# Editing an antibody Fv against a bacterial glutaredoxin domain-containing protein

The target, a bacterial glutaredoxin domain-containing protein: MKEVIVYSKNLCGYCVQAKNWLKSKNIEFKEINIEEQLEAREFVISQGHRTMPQIYIEGQSIGGYQQLIQLNESAFN

The starting Fv, numbered sequentially along each chain: VH: QVQLVQSGGEVKKPGASVKVSCKASGYNFNKYIISWVRQAPGQGLEWMGWIIPYNLVTKYAQKVQGRVSMTIDTHTSTANMELRSLRSDDTAVYYCAKEDYSGKYRSPADDGNVWGQGTTVTVSS VL: DVVMTQSPLSLPVTLGQPASISCRSSQSLLDFLDDNLLSWFQQRPGQSPRRLIYKASNRASGVPDRFSGSGSGTDFTLKISRVEAEDVGVYYCMQSVFAPYTFGGGTKVEIK

This is the structural model for those sequences.
């Protein structure tokens, strides 16, 4: 299984939906809350991101929730 | 003086490629995103994408995804935009612009925002 | 795509009088840091666009203080307190939260 990272913030409905979607597919992921980790916040800003969540698979940005739910299971293997 | 100076206008046939250059001076080139915007004759403005000079991260409009490449030459402080597989509806004035936020921090602009002078690309058979 | 609706499309104004341009977005323009990523641009006849306002209400460097921006979320306004002859041109709002970043259709300001 590929490494999946979800960058999130507090009070973020799409962040909750992204995590729930991944759980429903039995896909393991790491959550990094940008309000809890300054380096994560600076990283997402440095990449030009302007919305949450931001999902990374094997270090590559795939976008947010809307992009996540378009993926098939082969994207995670 | 903050300046973005673009390459000259071009006439192309459908199916060809065009590369527009944008040379920056008068500011910290790595601090700000370079955006590319086009304007078809008599039309409004259309965003094409941006590039972050210090880490080369790009974002492209879906309409041009797969046909566009944005690159940076840090030595010459130059941004380049290449558009491939040209069509007649790619006829426009192409602009580069310094983004009002830095690519490293989302800082307020330190100077006035600057656009290049525009590069006219005409695609005709 | 986020739709940006400007009004009016044409704005004839008397020299020395105030002008106001409205821009509405189909989605909130608050980003993940609670900034309104809405910009205003001026395009004088025959010239490149010039950014006047960023983050809804901040004047870009070198922009006269007769230009001001306001609004939040989905509803934004550009005001010119006293229109001068050099203010003739087309004004565009732009959102930069959701790619593709989108512009309003423009408002043509003319002296009547």

All structures and binding effects here are model predictions, and experiments might show otherwise.

## Heavy Ala109 to Asp, light Ser96 to Asp

With aspartate in place of both heavy Ala109 (CDR-H3) and light Ser96 (CDR-L3), predicted affinity falls below that of the starting design, which remains the incumbent, the best so far. Light Asp96 turns serine's side-chain hydrogen bond with target Arg50 into a salt bridge, but light Tyr101 stops packing against that arginine. Heavy position 109 has no lasting contact either way.

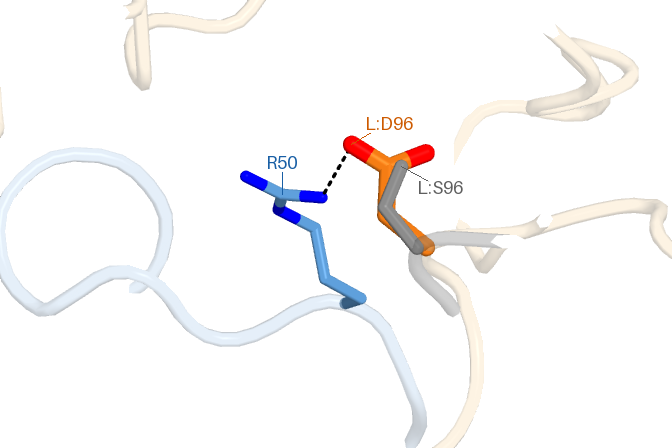
Light Ser96 to Asp beside target Arg50, with the old side chain gray, the new one orange and the target blue. Only one of the repeated predictions is pictured each time, with dashes for its possible hydrogen bonds; the text goes by what most predictions agree on, which may be fewer bonds.

## Heavy Arg106 to Leu, light Asp31 to Glu

Leucine in place of heavy Arg106 (CDR-H3), with glutamate in place of light Asp31 (CDR-L1), is predicted to diminish binding sharply. In the incumbent, Arg106 rests against target Ile45 and Asp31 grazes target Arg50. The variant cannot be placed reliably, so the cause is uncertain.

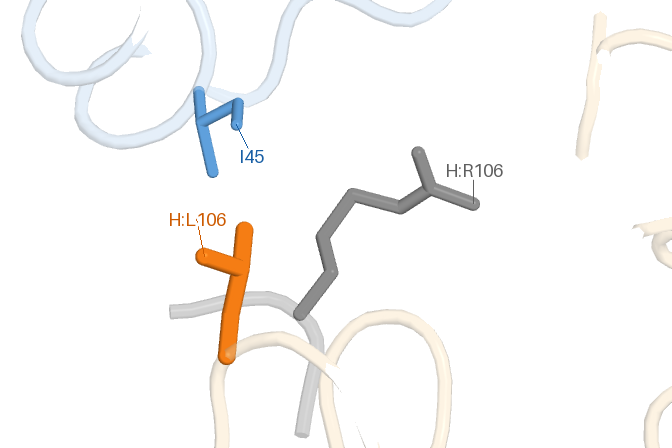
Heavy Arg106 to Leu near target Ile45, with the variant laid onto the earlier pose.

## Heavy Glu99 to Ile, light Tyr101 to Phe

Predicted affinity is far lower with isoleucine in place of heavy Glu99 (CDR-H3) and phenylalanine in place of light Tyr101 (CDR-L3). Target Arg50 loses the glutamate's salt bridge, the tyrosine's packing and a hydrogen bond from the backbone of light Ser96. Removing the arginine's counter-charge is plausibly costly, though the edits cannot be separated.

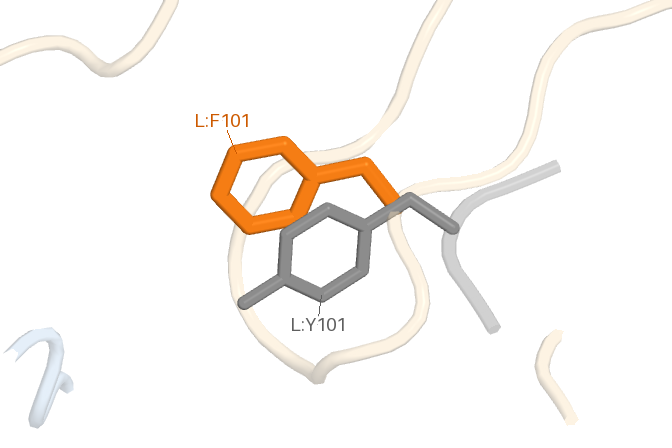
Light Tyr101 to Phe, with the old binder laid onto the new pose and no target residue close enough to draw.

## Heavy Tyr101 to Leu, light Asp31 to Ser, light Phe98 to His

This variant has leucine in place of heavy Tyr101 (CDR-H3), serine in place of light Asp31 and histidine in place of light Phe98 (CDR-L3). Predicted binding is improved, and it becomes the incumbent.

Where the tyrosine had no lasting contact, Leu101 packs against target Ile45, and the backbones of both Leu101 and heavy Asp100 hydrogen-bond to target Arg50. Backbone carbonyls are natural partners for arginine, and leucine may let the loop present them. Ser31 still only grazes Arg50, His98 meets target Thr51 more lightly than phenylalanine did, and light Tyr101 loosens from Arg50. The contacts point to the leucine, but it is never tested alone.

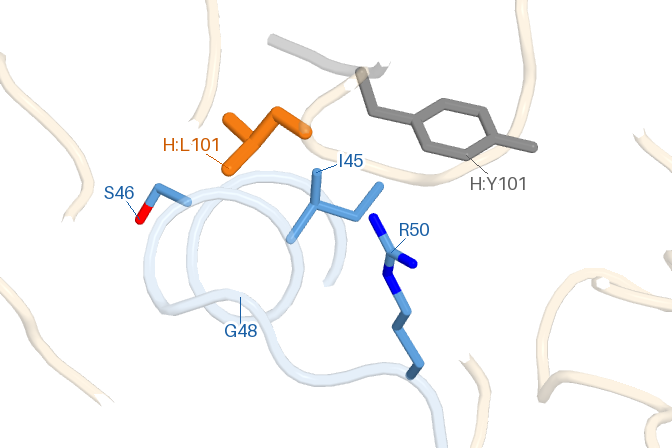
Heavy Tyr101 to Leu with target Ile45, Ser46, Gly48 and Arg50.

## Heavy Leu101 to Trp, light Ser96 to Ala

Tryptophan in place of heavy Leu101, together with alanine in place of light Ser96, is computed to be strongly unfavorable. Trp101 lies against target Arg50, but the Ile45 packing and both recently gained backbone bonds disappear. Alanine, lacking a hydroxyl, keeps only its backbone bond to Arg50. The ring's contact seems a poor substitute for these interactions.

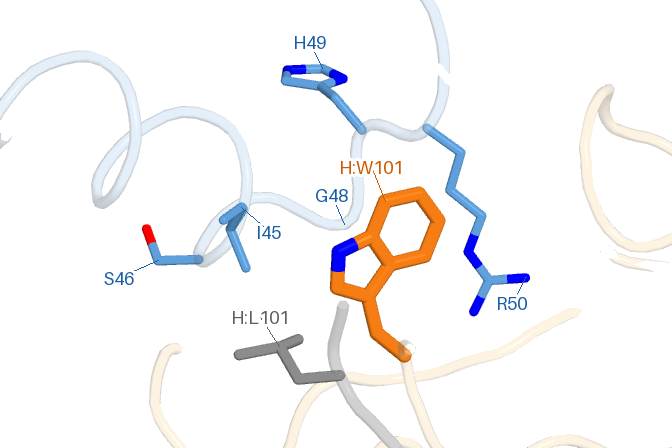
Heavy Leu101 to Trp with target Ile45, His49 and Arg50.

## Heavy Asn55 and Val57 to Tyr, light Leu33 to Phe

With tyrosine in place of both heavy Asn55 and Val57 (CDR-H2), and phenylalanine in place of light Leu33 (CDR-L1), predicted affinity falls steeply. The rings all find target surface: Tyr55 at Ser46, Tyr57 at Gln47, and Phe33 at Arg41 and Ile45. However, Asn55's hydrogen bond to the target Ser46 backbone is gone, heavy Ile52 leaves target Gln47, and light Ser96 loses its side-chain bond to target Arg50. Bulk against this helix may displace better-fitting contacts.

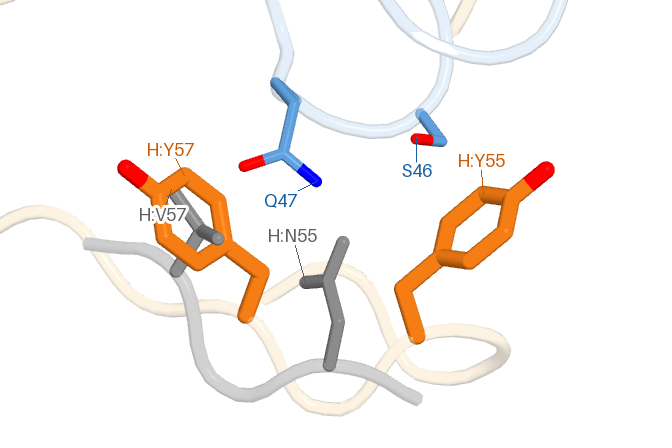
Heavy Asn55 and Val57 to Tyr beside target Ser46 and Gln47.

## Heavy Ile52 to Thr, light Tyr101 to Phe

Predicted binding is greatly reduced by threonine in place of heavy Ile52 (CDR-H2) and phenylalanine in place of light Tyr101. Ile52 had packed against target Gln47, while Tyr101 skimmed target Gly48 and Arg50. No trustworthy pose emerges, leaving the reason open. Both variants carrying light Phe101 fare badly, though each has another edit.

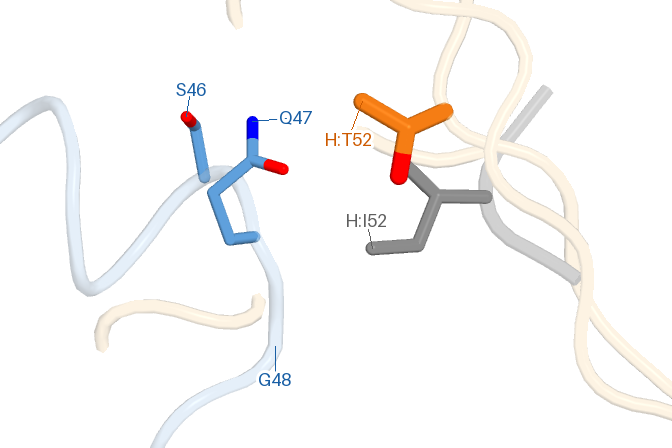
Heavy Ile52 to Thr near target Ser46, Gln47 and Gly48.

## Heavy Ile33 to Glu, Glu99 to Trp and Leu101 to Met

The heavy chain takes glutamate in place of Ile33 (CDR-H1), tryptophan in place of Glu99 and methionine in place of Leu101. Predicted affinity is much lower. Glu33 takes over the salt bridge to target Arg50, which Trp99 and Met101 merely brush. Leu101's packing on target Ile45, the CDR-H3 backbone bonds and heavy Ile52's contact with target Gln47 are lost. Relocating the charge apparently cannot compensate.

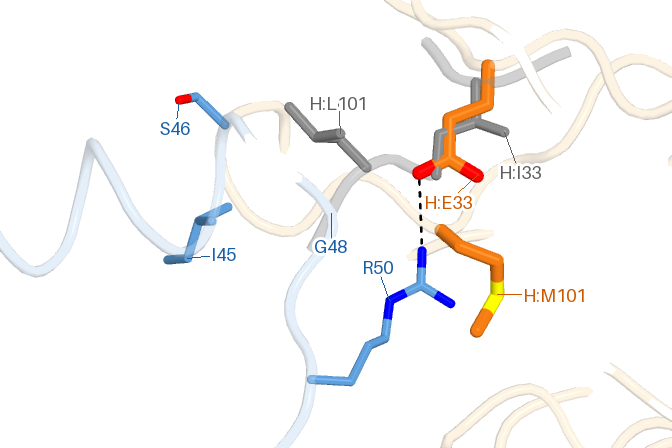
Heavy Leu101 to Met and Ile33 to Glu with target Ile45, Gly48 and Arg50.

## Heavy Ser102 to Arg, light Leu33 to Pro

Arginine in place of heavy Ser102 (CDR-H3), with proline in place of light Leu33, is predicted to diminish binding substantially. Arg102 packs against target Ile45, which serine only brushed, and Pro33 stays marginally in touch with target Arg41. Light Phe32 loses contact with target Lys9. Proline may distort CDR-L1, but these small contact changes hardly explain so large a drop.

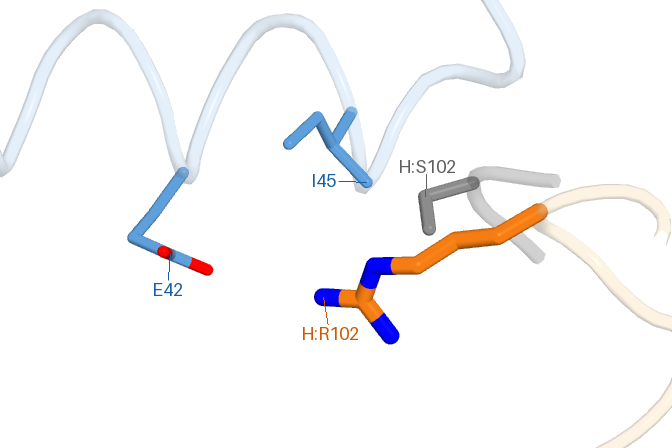
Heavy Ser102 to Arg beside target Glu42 and Ile45.

## Heavy Ile33 and Leu101 to Glu

With glutamate in place of both heavy Ile33 and Leu101, the change is computed to be highly unfavorable. Glu33 again forms a salt bridge with target Arg50, while Glu101 hardly reaches it. Contacts from heavy Leu101 to target Ile45 and heavy Ile52 to target Gln47 vanish. As with tryptophan and methionine at heavy 101, so do the CDR-H3 backbone bonds, suggesting that leucine's shape matters.

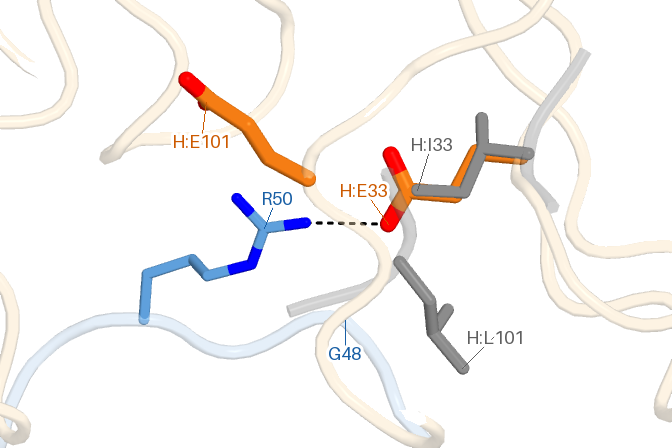
Heavy Leu101 and Ile33 to Glu near target Gly48 and Arg50, with the old binder laid onto the new pose.

## Heavy Trp50 to Ser, light Ser96 to Trp

Serine in place of heavy Trp50 (CDR-H2) and tryptophan in place of light Ser96 leave predicted binding reduced. Target Gly48, which has no side chain and so can admit a flat ring, loses its cover. Light Trp96 trades a side-chain hydrogen bond to target Arg50 for packing, and heavy Leu101 loses its backbone bond there, perhaps through crowding.

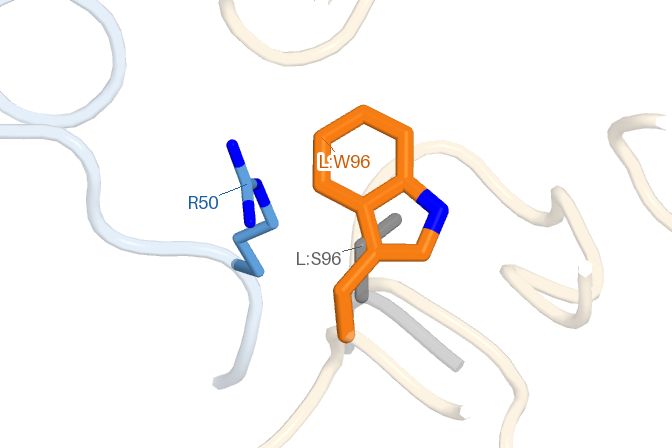
Light Ser96 to Trp beside target Arg50.

## Heavy Ile33 to Val, heavy Ser102 to Gly, light Leu37 to Phe

Predicted affinity falls a long way with valine in place of heavy Ile33, glycine in place of heavy Ser102 and phenylalanine in place of light Leu37 (CDR-L1). Val33 and Gly102 give up faint contacts with target Arg50, Phe37 packs against it as leucine did, and light Leu33 gains packing on target Ile45. The contacts do not account for the loss.

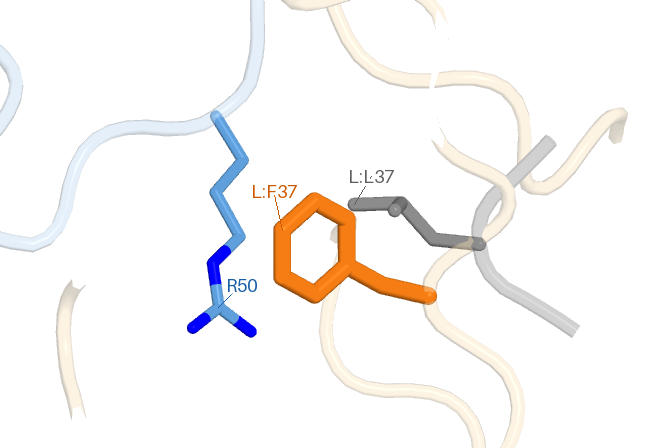
Light Leu37 to Phe beside target Arg50.

## Heavy Tyr54 to Pro, light Leu37 to Glu

For proline in place of heavy Tyr54 (CDR-H2) and glutamate in place of light Leu37, predicted affinity is lower. Target Ser46 loses the tyrosine's packing and its hydrogen bond with heavy Asn55, possibly because proline reshapes the loop. Glu37 gives up leucine's packing on target Arg50 without forming a salt bridge. Although light Ser31 moves against that arginine, the backbone bonds from heavy Asp100 and light Ser96 break.

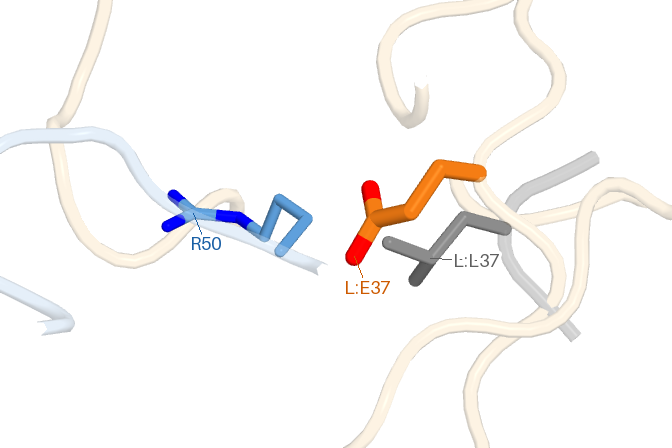
Light Leu37 to Glu beside target Arg50.

## Light Leu29 to Ile and Ala99 to Pro

Isoleucine in place of light Leu29 (CDR-L1), with proline in place of light Ala99 (CDR-L3), is predicted to boost binding, and both edits pass into the new incumbent. Neither position holds a contact with the target before or after. The edits may steady their loops, but the contacts offer no explanation.

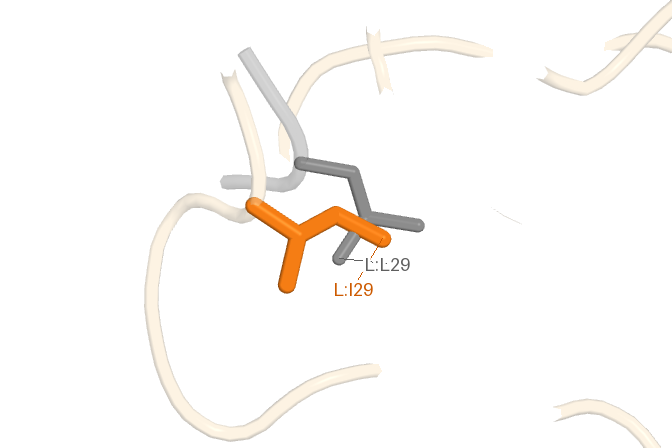
Light Leu29 to Ile, with no target residue close enough to draw.

## Heavy Tyr54 to Lys, light Ser96 to Asp

With lysine in place of heavy Tyr54 and aspartate in place of light Ser96, predicted binding is essentially unchanged, and the incumbent stays. Heavy position 54 now lacks a stable contact with either side chain. Asp96 again converts a hydrogen bond with target Arg50 into a salt bridge. Burying a carboxylate costs hydration, which may cancel the gain beside an arginine that is already well supplied.

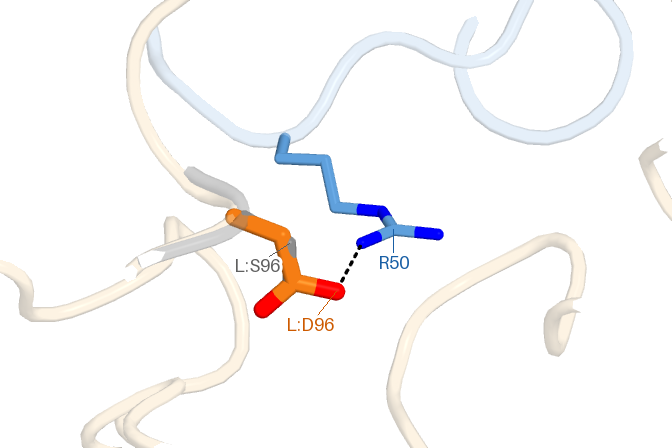
Light Ser96 to Asp beside target Arg50.

## Heavy Tyr54 to Lys, light Leu33 to Asp

Predicted affinity rises with lysine in place of heavy Tyr54 and aspartate in place of light Leu33, making this variant the incumbent. Lys54 again has no lasting contact. Where leucine only skimmed target Arg41 and Ile45, Asp33 forms a salt bridge with Arg41. Heavy Ser102 also settles against Ile45, and light Val97 against target Arg50. Since the previous variant shares the lysine, the comparison suggests that an added acid is more useful beside Arg41 than at light 96.

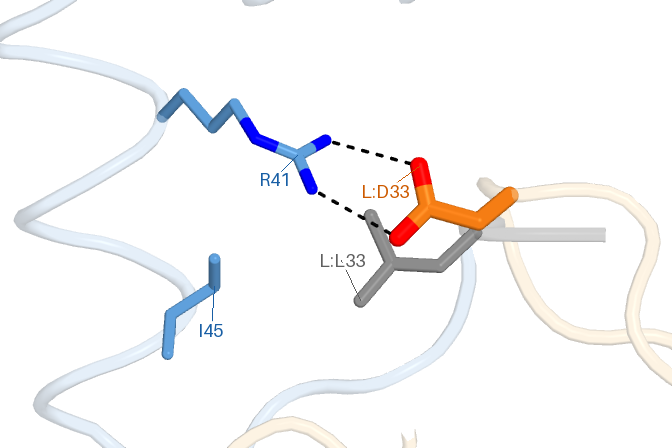
Light Leu33 to Asp beside target Arg41 and Ile45.

## The final design

This last incumbent is the best overall, with a confidently modelled interface and predicted affinity far higher than at the start. It carries heavy Lys54 and Leu101, and light Ile29, Ser31, Asp33, His98 and Pro99.

Its sequence: VH: QVQLVQSGGEVKKPGASVKVSCKASGYNFNKYIISWVRQAPGQGLEWMGWIIPKNLVTKYAQKVQGRVSMTIDTHTSTANMELRSLRSDDTAVYYCAKEDLSGKYRSPADDGNVWGQGTTVTVSS VL: DVVMTQSPLSLPVTLGQPASISCRSSQSILSFDDDNLLSWFQQRPGQSPRRLIYKASNRASGVPDRFSGSGSGTDFTLKISRVEAEDVGVYYCMQSVHPPYTFGGGTKVEIK

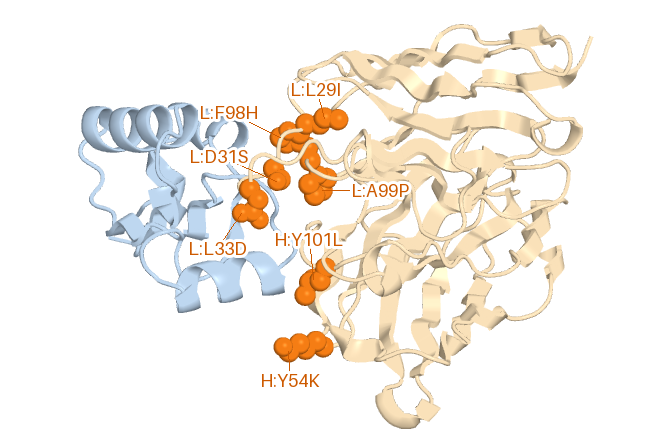
The final complex, with the target pale blue, the binder pale orange and side chains that differ from the start as orange spheres.

## What the target wants from a binder

The predictions favor a binder organized around target Arg50. This loop residue takes hydrogen bonds from the backbones of heavy Asp100, heavy Leu101 and light Phe32, and from the small, polar light Ser96, while aliphatic light Leu37 and Val97 pack against it. The aromatic ring of light Phe32 spans target Lys9, Ile34, Val44, Ile45, Thr51 and Met52.

Along the target helix, they favor leucine at heavy 101 against Ile45, an acid at light 33 for Arg41, heavy Asn55 bonded to the Ser46 backbone, and branched aliphatics at heavy 52 and 57 against Gln47. Just beyond, heavy Trp50 covers target Gly48. Heavy Arg106 ends up near the like charge of target Arg41, though the only variant replacing it fares poorly.

Because the edits come in groups, the cautions are inferences. The predictions give no support to extra acids around target Arg50, and they disfavor hydrophobic replacements for heavy Glu99, replacing heavy Leu101, and bulky rings that gain packing at the expense of hydrogen bonds.